The target is an N-acetyltransferase from Uruburuella, possibly a single domain of it. Its site combines a helix face with the neighbouring N-terminal strand.

Target sequence: MRNIQHQPEQHRFALMKDDEEIGYIEYRQNNGGWEITETRIMPDFRGQSLARLLVDHVISEADRQGLAISASCDYAEEVLARSGRG

Starting nanobody: QVQLQESGGGLVQPGGSLRLSCAASGLTSRNSIMGWFRQAPGKEREFVAMIVWFGGGTDYADSVKGRFTISRDNGKNTVYLQMDSLKPEDTAVYYCAASDELSEYYSEPESYDSWGQGTQVTVSS

Computed backbone of the complex, before any changes:
Amino acid sequence: MRNIQHQPEQHRFALMKDDEEIGYIEYRQNNGGWEITETRIMPDFRGQSLARLLVDHVISEADRQGLAISASCDYAEEVLARSGRG
Amino acid sequence: QVQLQESGGGLVQPGGSLRLSCAASGLTSRNSIMGWFRQAPGKEREFVAMIVWFGGGTDYADSVKGRFTISRDNGKNTVYLQMDSLKPEDTAVYYCAASDELSEYYSEPESYDSWGQGTQVTVSS
Repeated sequence: MRNIQHQPEQHRFALMKDDEEIGYIEYRQNNGGWEITETRIMPDFRGQSLARLLVDHVISEADRQGLAISASCDYAEEVLARSGRG
Repeated sequence: QVQLQESGGGLVQPGGSLRLSCAASGLTSRNSIMGWFRQAPGKEREFVAMIVWFGGGTDYADSVKGRFTISRDNGKNTVYLQMDSLKPEDTAVYYCAASDELSEYYSEPESYDSWGQGTQVTVSS
């Protein structure tokens, strides 16, 4: 089973394969939203658009909560720019 | 209301390829997702692949990783599942599914609100 767990006390989203974490996003809370600071997929799972899926999920959750979203990590910043989401 | 219609199933030899299509109408959310599930006789419906409609993020079941590719044609509101290196174990009814929201549990059938009728894929000598 794959899922994405939000770990709000740790400011983190974890992509899980069963009980194994295979990727994550870290973020910082700021005025009215989240700033993505790091996006990582474990080497064995790269090349499968999982990093994009993680960013998509964080965007979806921020939208659901009415939160602004931004990024300081290169990957997430590029994704936000392409999606028209800043 | 999302409506889904699968096509492209059939009989193929081991090692062969098929491309499934799912025509969708009514997807309205930027966070909509589409997925493919399959069900072999006597088994529960299992996750195959998913794509975030607007964002393009994807995931795959381990059993199909490297052999199957999910994709979307923006101009046709259609999702595809390219299935290569097919094995007898891939024999199943394949279902297209959709949800208006990317769920935390996107690999579970319960996270999808709309389903197609299914298309049979048979991999046999």

All structures and binding verdicts here come from computation, not experiment. Target residues are marked as such; the rest are the nanobody's, numbered sequentially along the chain. Each variant mutates the working design, the best so far.

## Variant 1

Problem: What do N31->R in CDR1 and G57->A in CDR2 do?

Solution: They are predicted to impair binding. N31 rests on target S60, and G57's backbone hydrogen-bonds to target D56. Larger side chains may crowd the helix, but the variant cannot be placed reliably.

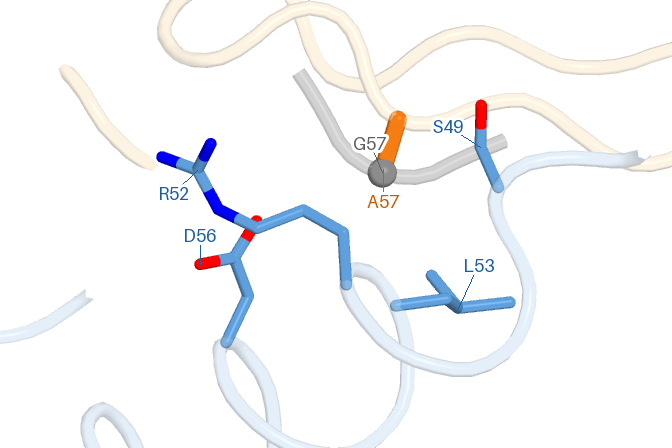
G57->A, with the old residue gray, the new orange, and target S49, R52, L53 and D56 blue. Here and below, any dashes link polar atoms that lie close in one sampled model; a bond that most other predictions lack is treated as absent in the text.

## Variant 2

Problem: How do V52->P and D59->K in CDR2 fare?

Solution: They bring a predicted loss. V52 touches target D56, while D59 forms a salt bridge with target R2. The new pose is uncertain; lysine may repel that arginine, and proline may distort the backbone.

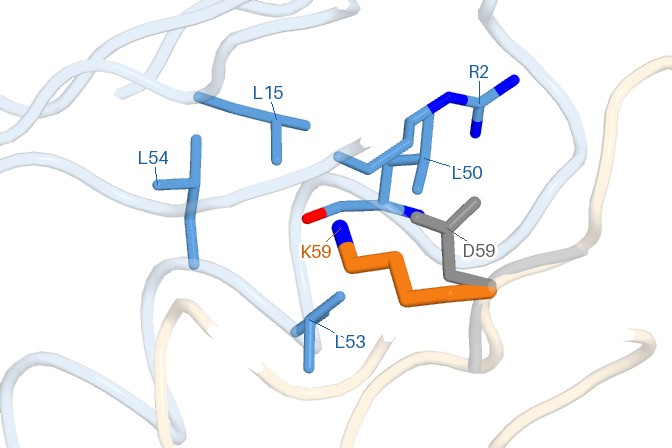
D59->K overlaid on the earlier pose, near target R2, L50 and L53.

## Variant 3

Problem: What follows from F54->S in CDR2 and E101->L in CDR3?

Solution: Binding is less likely, by the model. F54 has no consistent partner, and E101 only grazes target S60 and R64. With no dependable new pose, these sparse contacts leave the loss unexplained.

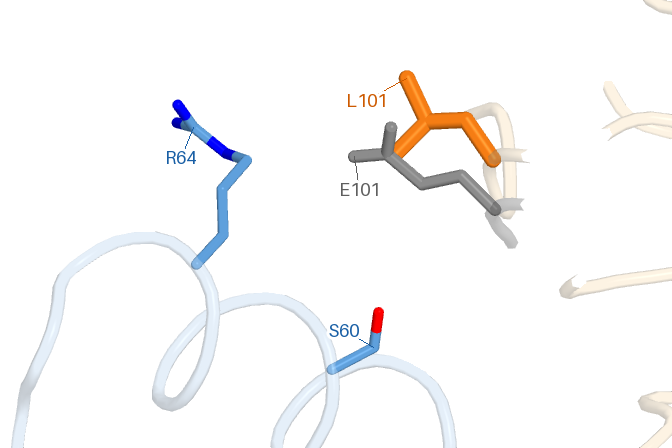
E101->L beside target S60 and R64.

## Variant 4

Problem: What about L102->W and S107->D in CDR3?

Solution: The pair is predicted to be harmful. L102 lies against target L53, D56 and H57, and S107 hydrogen-bonds to target R2's backbone. Tryptophan may be too bulky, or aspartate may forfeit that bond; the new arrangement is unresolved.

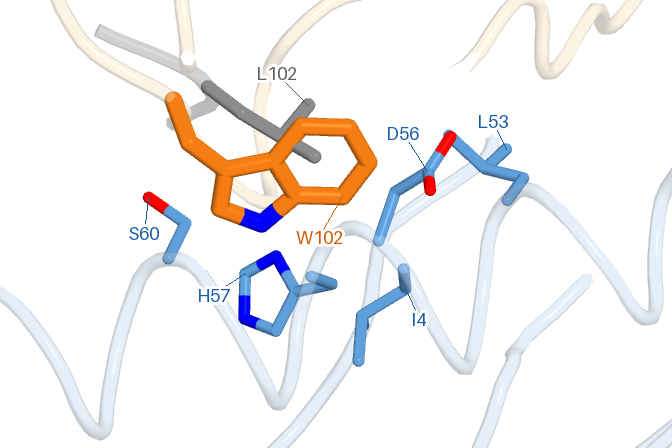
L102->W overlaid on the earlier pose, near target L53, D56 and H57.

## Variant 5

Problem: How do S103->R and E104->S in CDR3 compare with the start?

Solution: They give a predicted gain and enter the working design. Position 103 still only brushes target H57. S104 keeps the backbone pairing with target I4 and adds a side-chain hydrogen bond to that backbone, plausibly securing the loop. Elsewhere, Y106 reaches target L15 and K65 bonds to target Q48, while D59 leaves target L53.

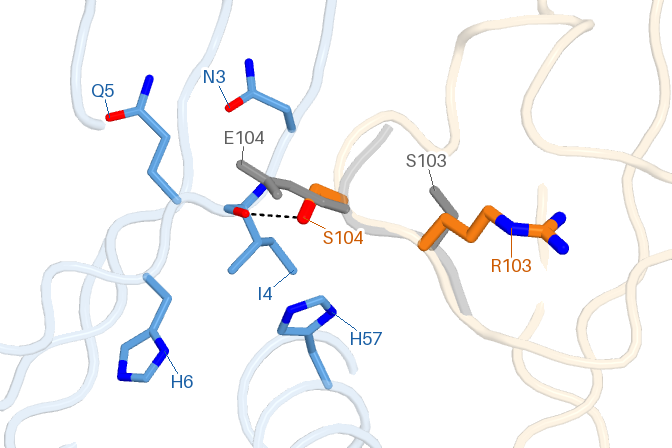
E104->S and S103->R with target N3, I4 and H57.

## Variant 6

Problem: What do V52->K in CDR2 and L102->V in CDR3 change?

Solution: Binding becomes far less likely, by the model. Both original residues lean on target D56. Lysine offers a complementary charge but may not fit, and valine may fall short of the helix. No trustworthy pose settles this.

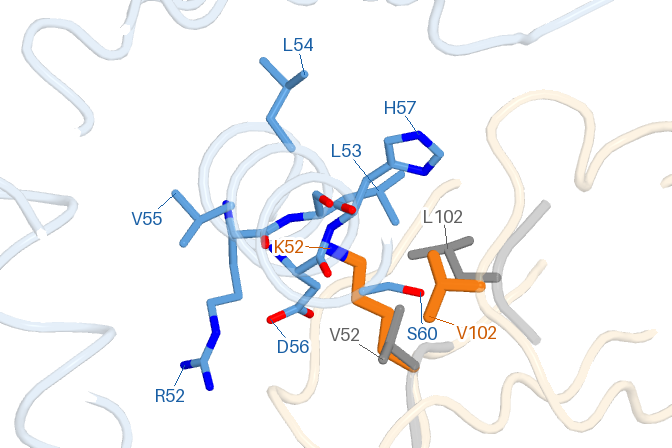
L102->V and V52->K overlaid on the earlier pose, near target L53, D56 and H57.

## Variant 7

Problem: What happens with N31->Q in CDR1 and Y106->E in CDR3?

Solution: The predicted loss is large, with no clear pose. N31 contacts target S60 and D63, while Y106 nestles among target R2, N3, I4, L15 and L53. That partly hydrophobic patch probably suits a ring better than a carboxylate.

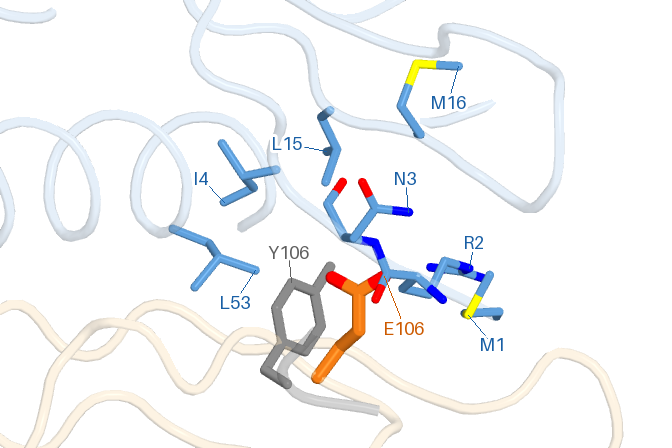
Y106->E overlaid on the earlier pose, near target I4, L15 and L53.

## Variant 8

Problem: How do E101->S and Y106->V in CDR3 perform?

Solution: They are predicted to impair binding severely. Serine cannot keep E101's salt bridge to target R64, and valine, although hydrophobic, probably cannot fill the tyrosine's space. The variant's placement is uncertain.

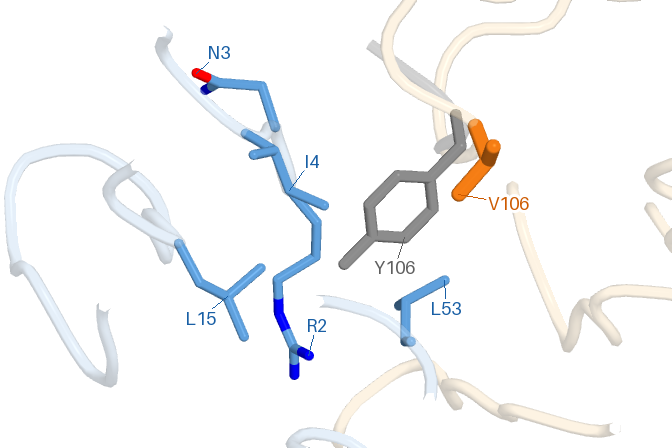
Y106->V overlaid on the earlier pose, near target I4, L15 and L53.

## Variant 9

Problem: What comes of T58->A in CDR2 and E101->D in CDR3?

Solution: The pair is predicted to be helpful and is kept. D101 preserves the salt bridge to target R64. A58 merely skims target S49, L50 and L53, and both it and K65 lose hydrogen bonds to target Q48. The contacts do not explain the gain.

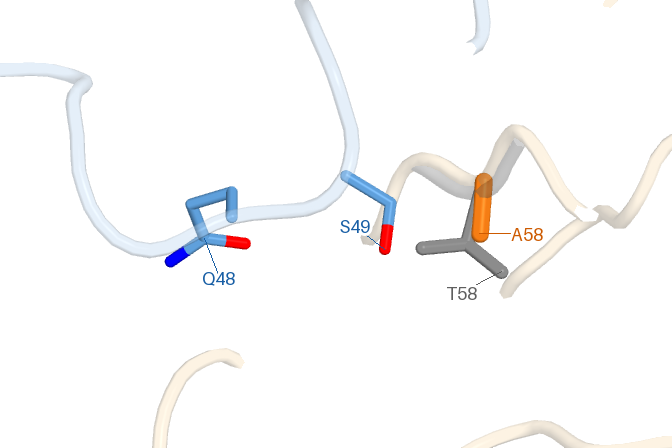
T58->A beside target Q48 and S49.

## Variant 10

Problem: What do G55->P and A58->S in CDR2 do?

Solution: They cause a large predicted loss. P55 keeps the backbone hydrogen bond to target R52 and adds packing there, while position 58 remains peripheral. Proline might strain the turn, but the contacts show no cause.

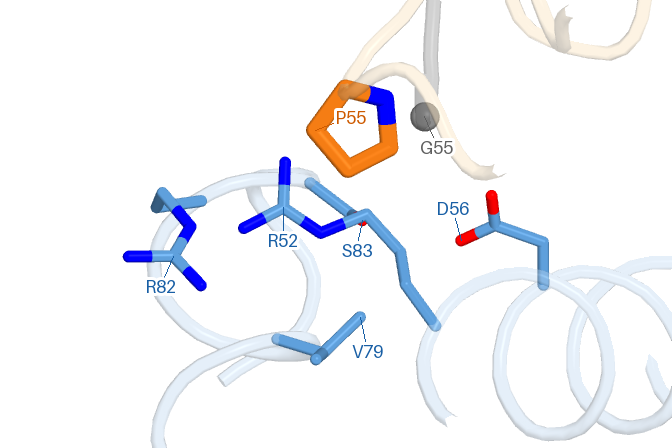
G55->P near target R52, D56 and S83.

## Variant 11

Problem: How do R30->S in CDR1 and L102->N in CDR3 fare?

Solution: They are predicted to improve binding and join the working design. S30 removes a positive charge beside target R85. Where leucine lay against target D56, H57 and S60, asparagine hydrogen-bonds to the latter two, though a backbone bond to target R64 goes. Reduced repulsion and better polar pairing may both contribute.

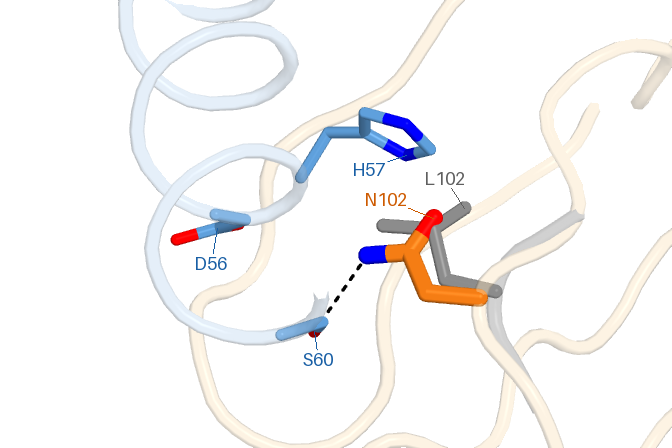
L102->N with target D56, H57 and S60.

## Variant 12

Problem: What about G57->D in CDR2 and R103->G in CDR3?

Solution: This variant is much less likely to bind, by the model, and has no reliable pose. G57's backbone bonds to target D56, so aspartate may bring like charges together. R103 hardly meets target H57, but glycine could loosen CDR3.

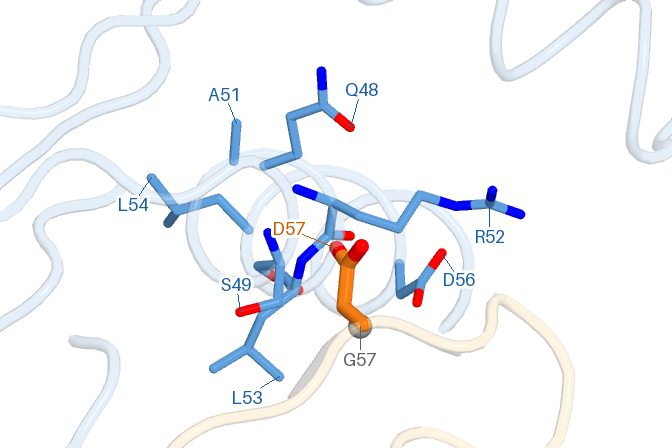
G57->D overlaid on the earlier pose, near target R52, L53 and D56.

## Variant 13

Problem: What follows from N102->F and S107->Y in CDR3?

Solution: The result is a predicted loss. F102 spreads across target I4 and the helix but loses the hydrogen bonds to target H57 and S60. Y107 covers target M1 and R2 without serine's bond to the backbone. Extra packing apparently cannot replace these polar links.

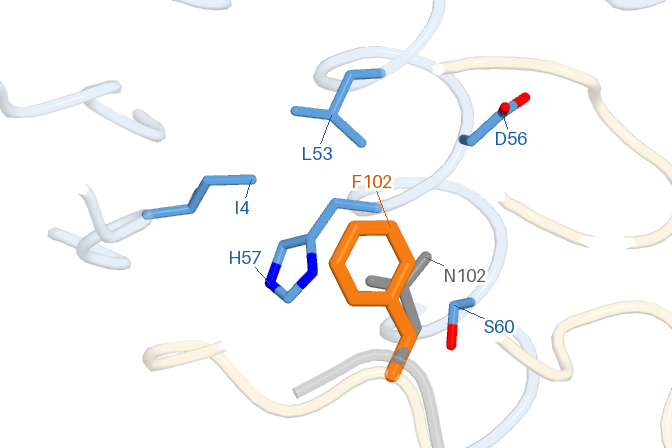
N102->F among target I4, L53, D56, H57 and S60.

## Variant 14

Problem: What do the reversions A58->T in CDR2 and S104->E in CDR3 do?

Solution: They are predicted to be very harmful. A58 by now pairs its backbone with target S49, which threonine scarcely reaches. E104 retains backbone pairing with target I4 but lacks serine's additional bond. Small residues may allow a closer approach at both places.

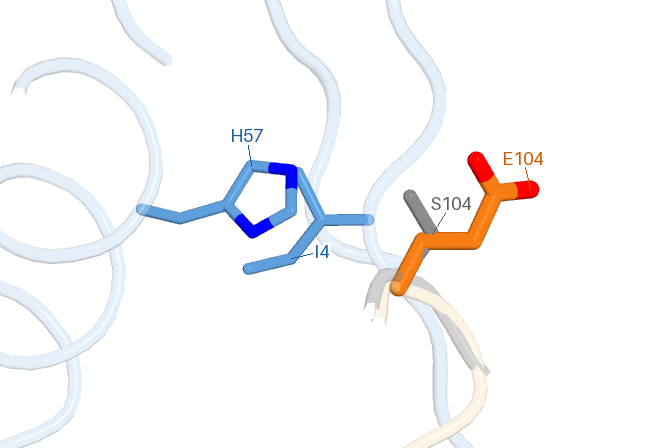
S104->E near target I4 and H57.

## Variant 15

Problem: How do V52->F in CDR2 and Y105->W in CDR3 perform?

Solution: They make binding less likely, by the model. F52 extends valine's contact from target D56 to target S60, and W105 still lies on target M1 and N3. N102 loses its backbone bond to target H57, suggesting that added bulk shifts CDR3.

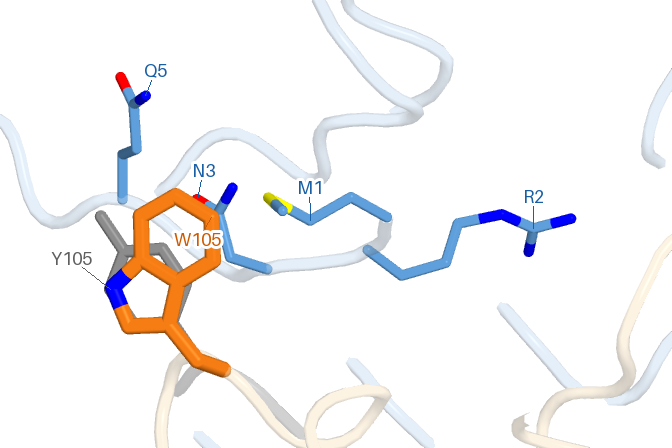
Y105->W beside target M1 and N3.

## Variant 16

Problem: What happens with G56->S in CDR2 and S104->A in CDR3?

Solution: Together they are predicted to impair binding. Position 56, previously marginal, gains a hydrogen bond to target R52 as G55 loses its own. A104 lacks the hydroxyl that bonds to target I4, and N102's backbone releases target H57. The losses seem to outweigh the new bond.

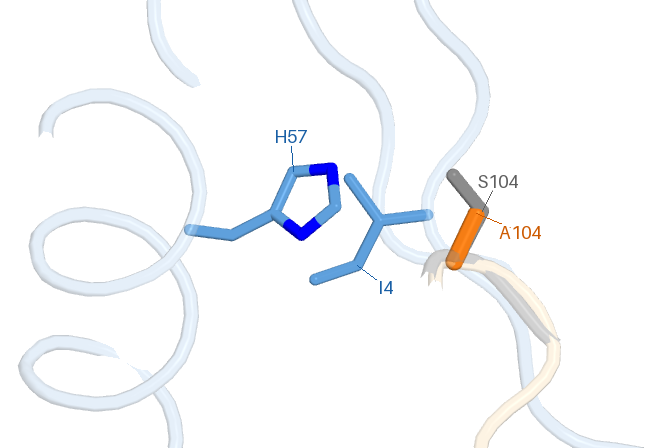
S104->A near target I4 and H57.

## Variant 17

Problem: What comes of N31->D in CDR1 and Y106->D in CDR3?

Solution: A large predicted loss follows, leaving the pose undetermined. N31 hydrogen-bonds to target S60, and Y106 spans target I4, L15 and L53. A short, charged aspartate probably cannot replace that ring.

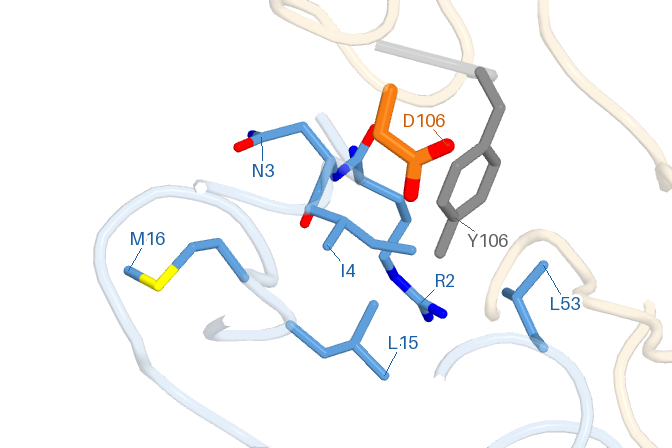
Y106->D overlaid on the earlier pose, near target I4, L15 and L53.

## Variant 18

Problem: What comes of N31->D in CDR1 and D100->E in CDR3?

Solution: They yield a predicted gain and are kept. D31 retains the bond to target S60 despite the nearby negative charge of target D63, and position 100 has no stable contact before or after. The gain is unexplained, but it points to Y106->D as the previous variant's likelier problem.

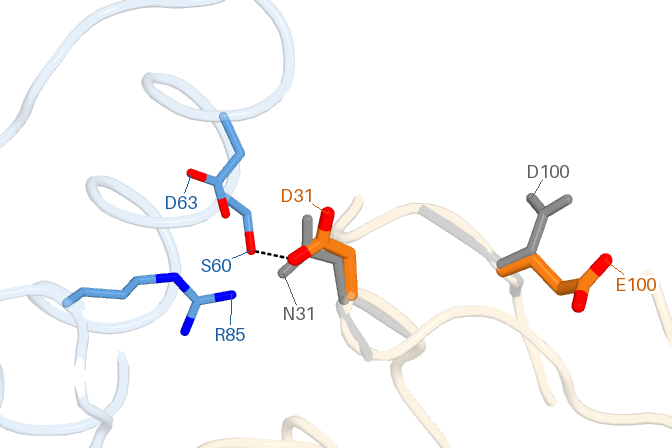
N31->D and D100->E with target S60, D63 and R85.

## What this target wants

Variant 18 is the best overall and is far more likely to bind than the start, by the model. It carries R30->S, N31->D, T58->A, D100->E, E101->D, L102->N, S103->R and E104->S.

Final sequence: QVQLQESGGGLVQPGGSLRLSCAASGLTSSDSIMGWFRQAPGKEREFVAMIVWFGGGADYADSVKGRFTISRDNGKNTVYLQMDSLKPEDTAVYYCAASEDNRSYYSEPESYDSWGQGTQVTVSS

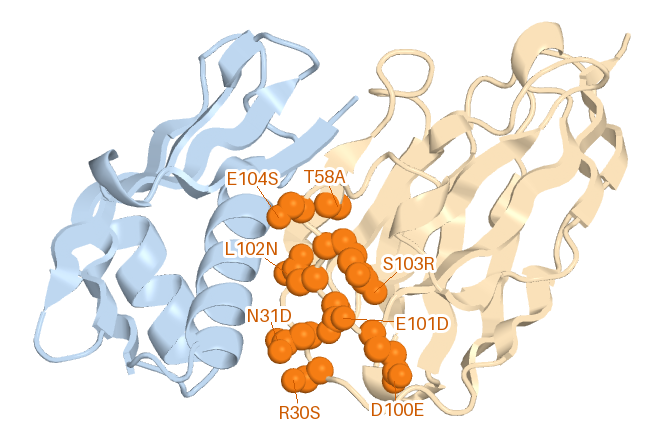
The final complex, with the target pale blue, the nanobody pale orange and mutated side chains as orange spheres.

Mutations come in pairs here, so preferences at single positions are inferences. Along the target's strand, the predictions favor serines at 104 and 107 that bond to its backbone, with aromatic Y106 covering target I4, L15 and L53. Along the helix, they favor polar N102 facing target H57 and S60, a short hydrogen-bonding residue at 31, compact V52 and A58, and glycines at 55 to 57. Acidic D59 and D62 complement target R2, with D62 also reaching target K17.

The predictions argue against small or acidic replacements for Y106, added bulk in the CDR2 turn, large aromatics at 102, and positive charge at 30 or 59, where target arginines lie close.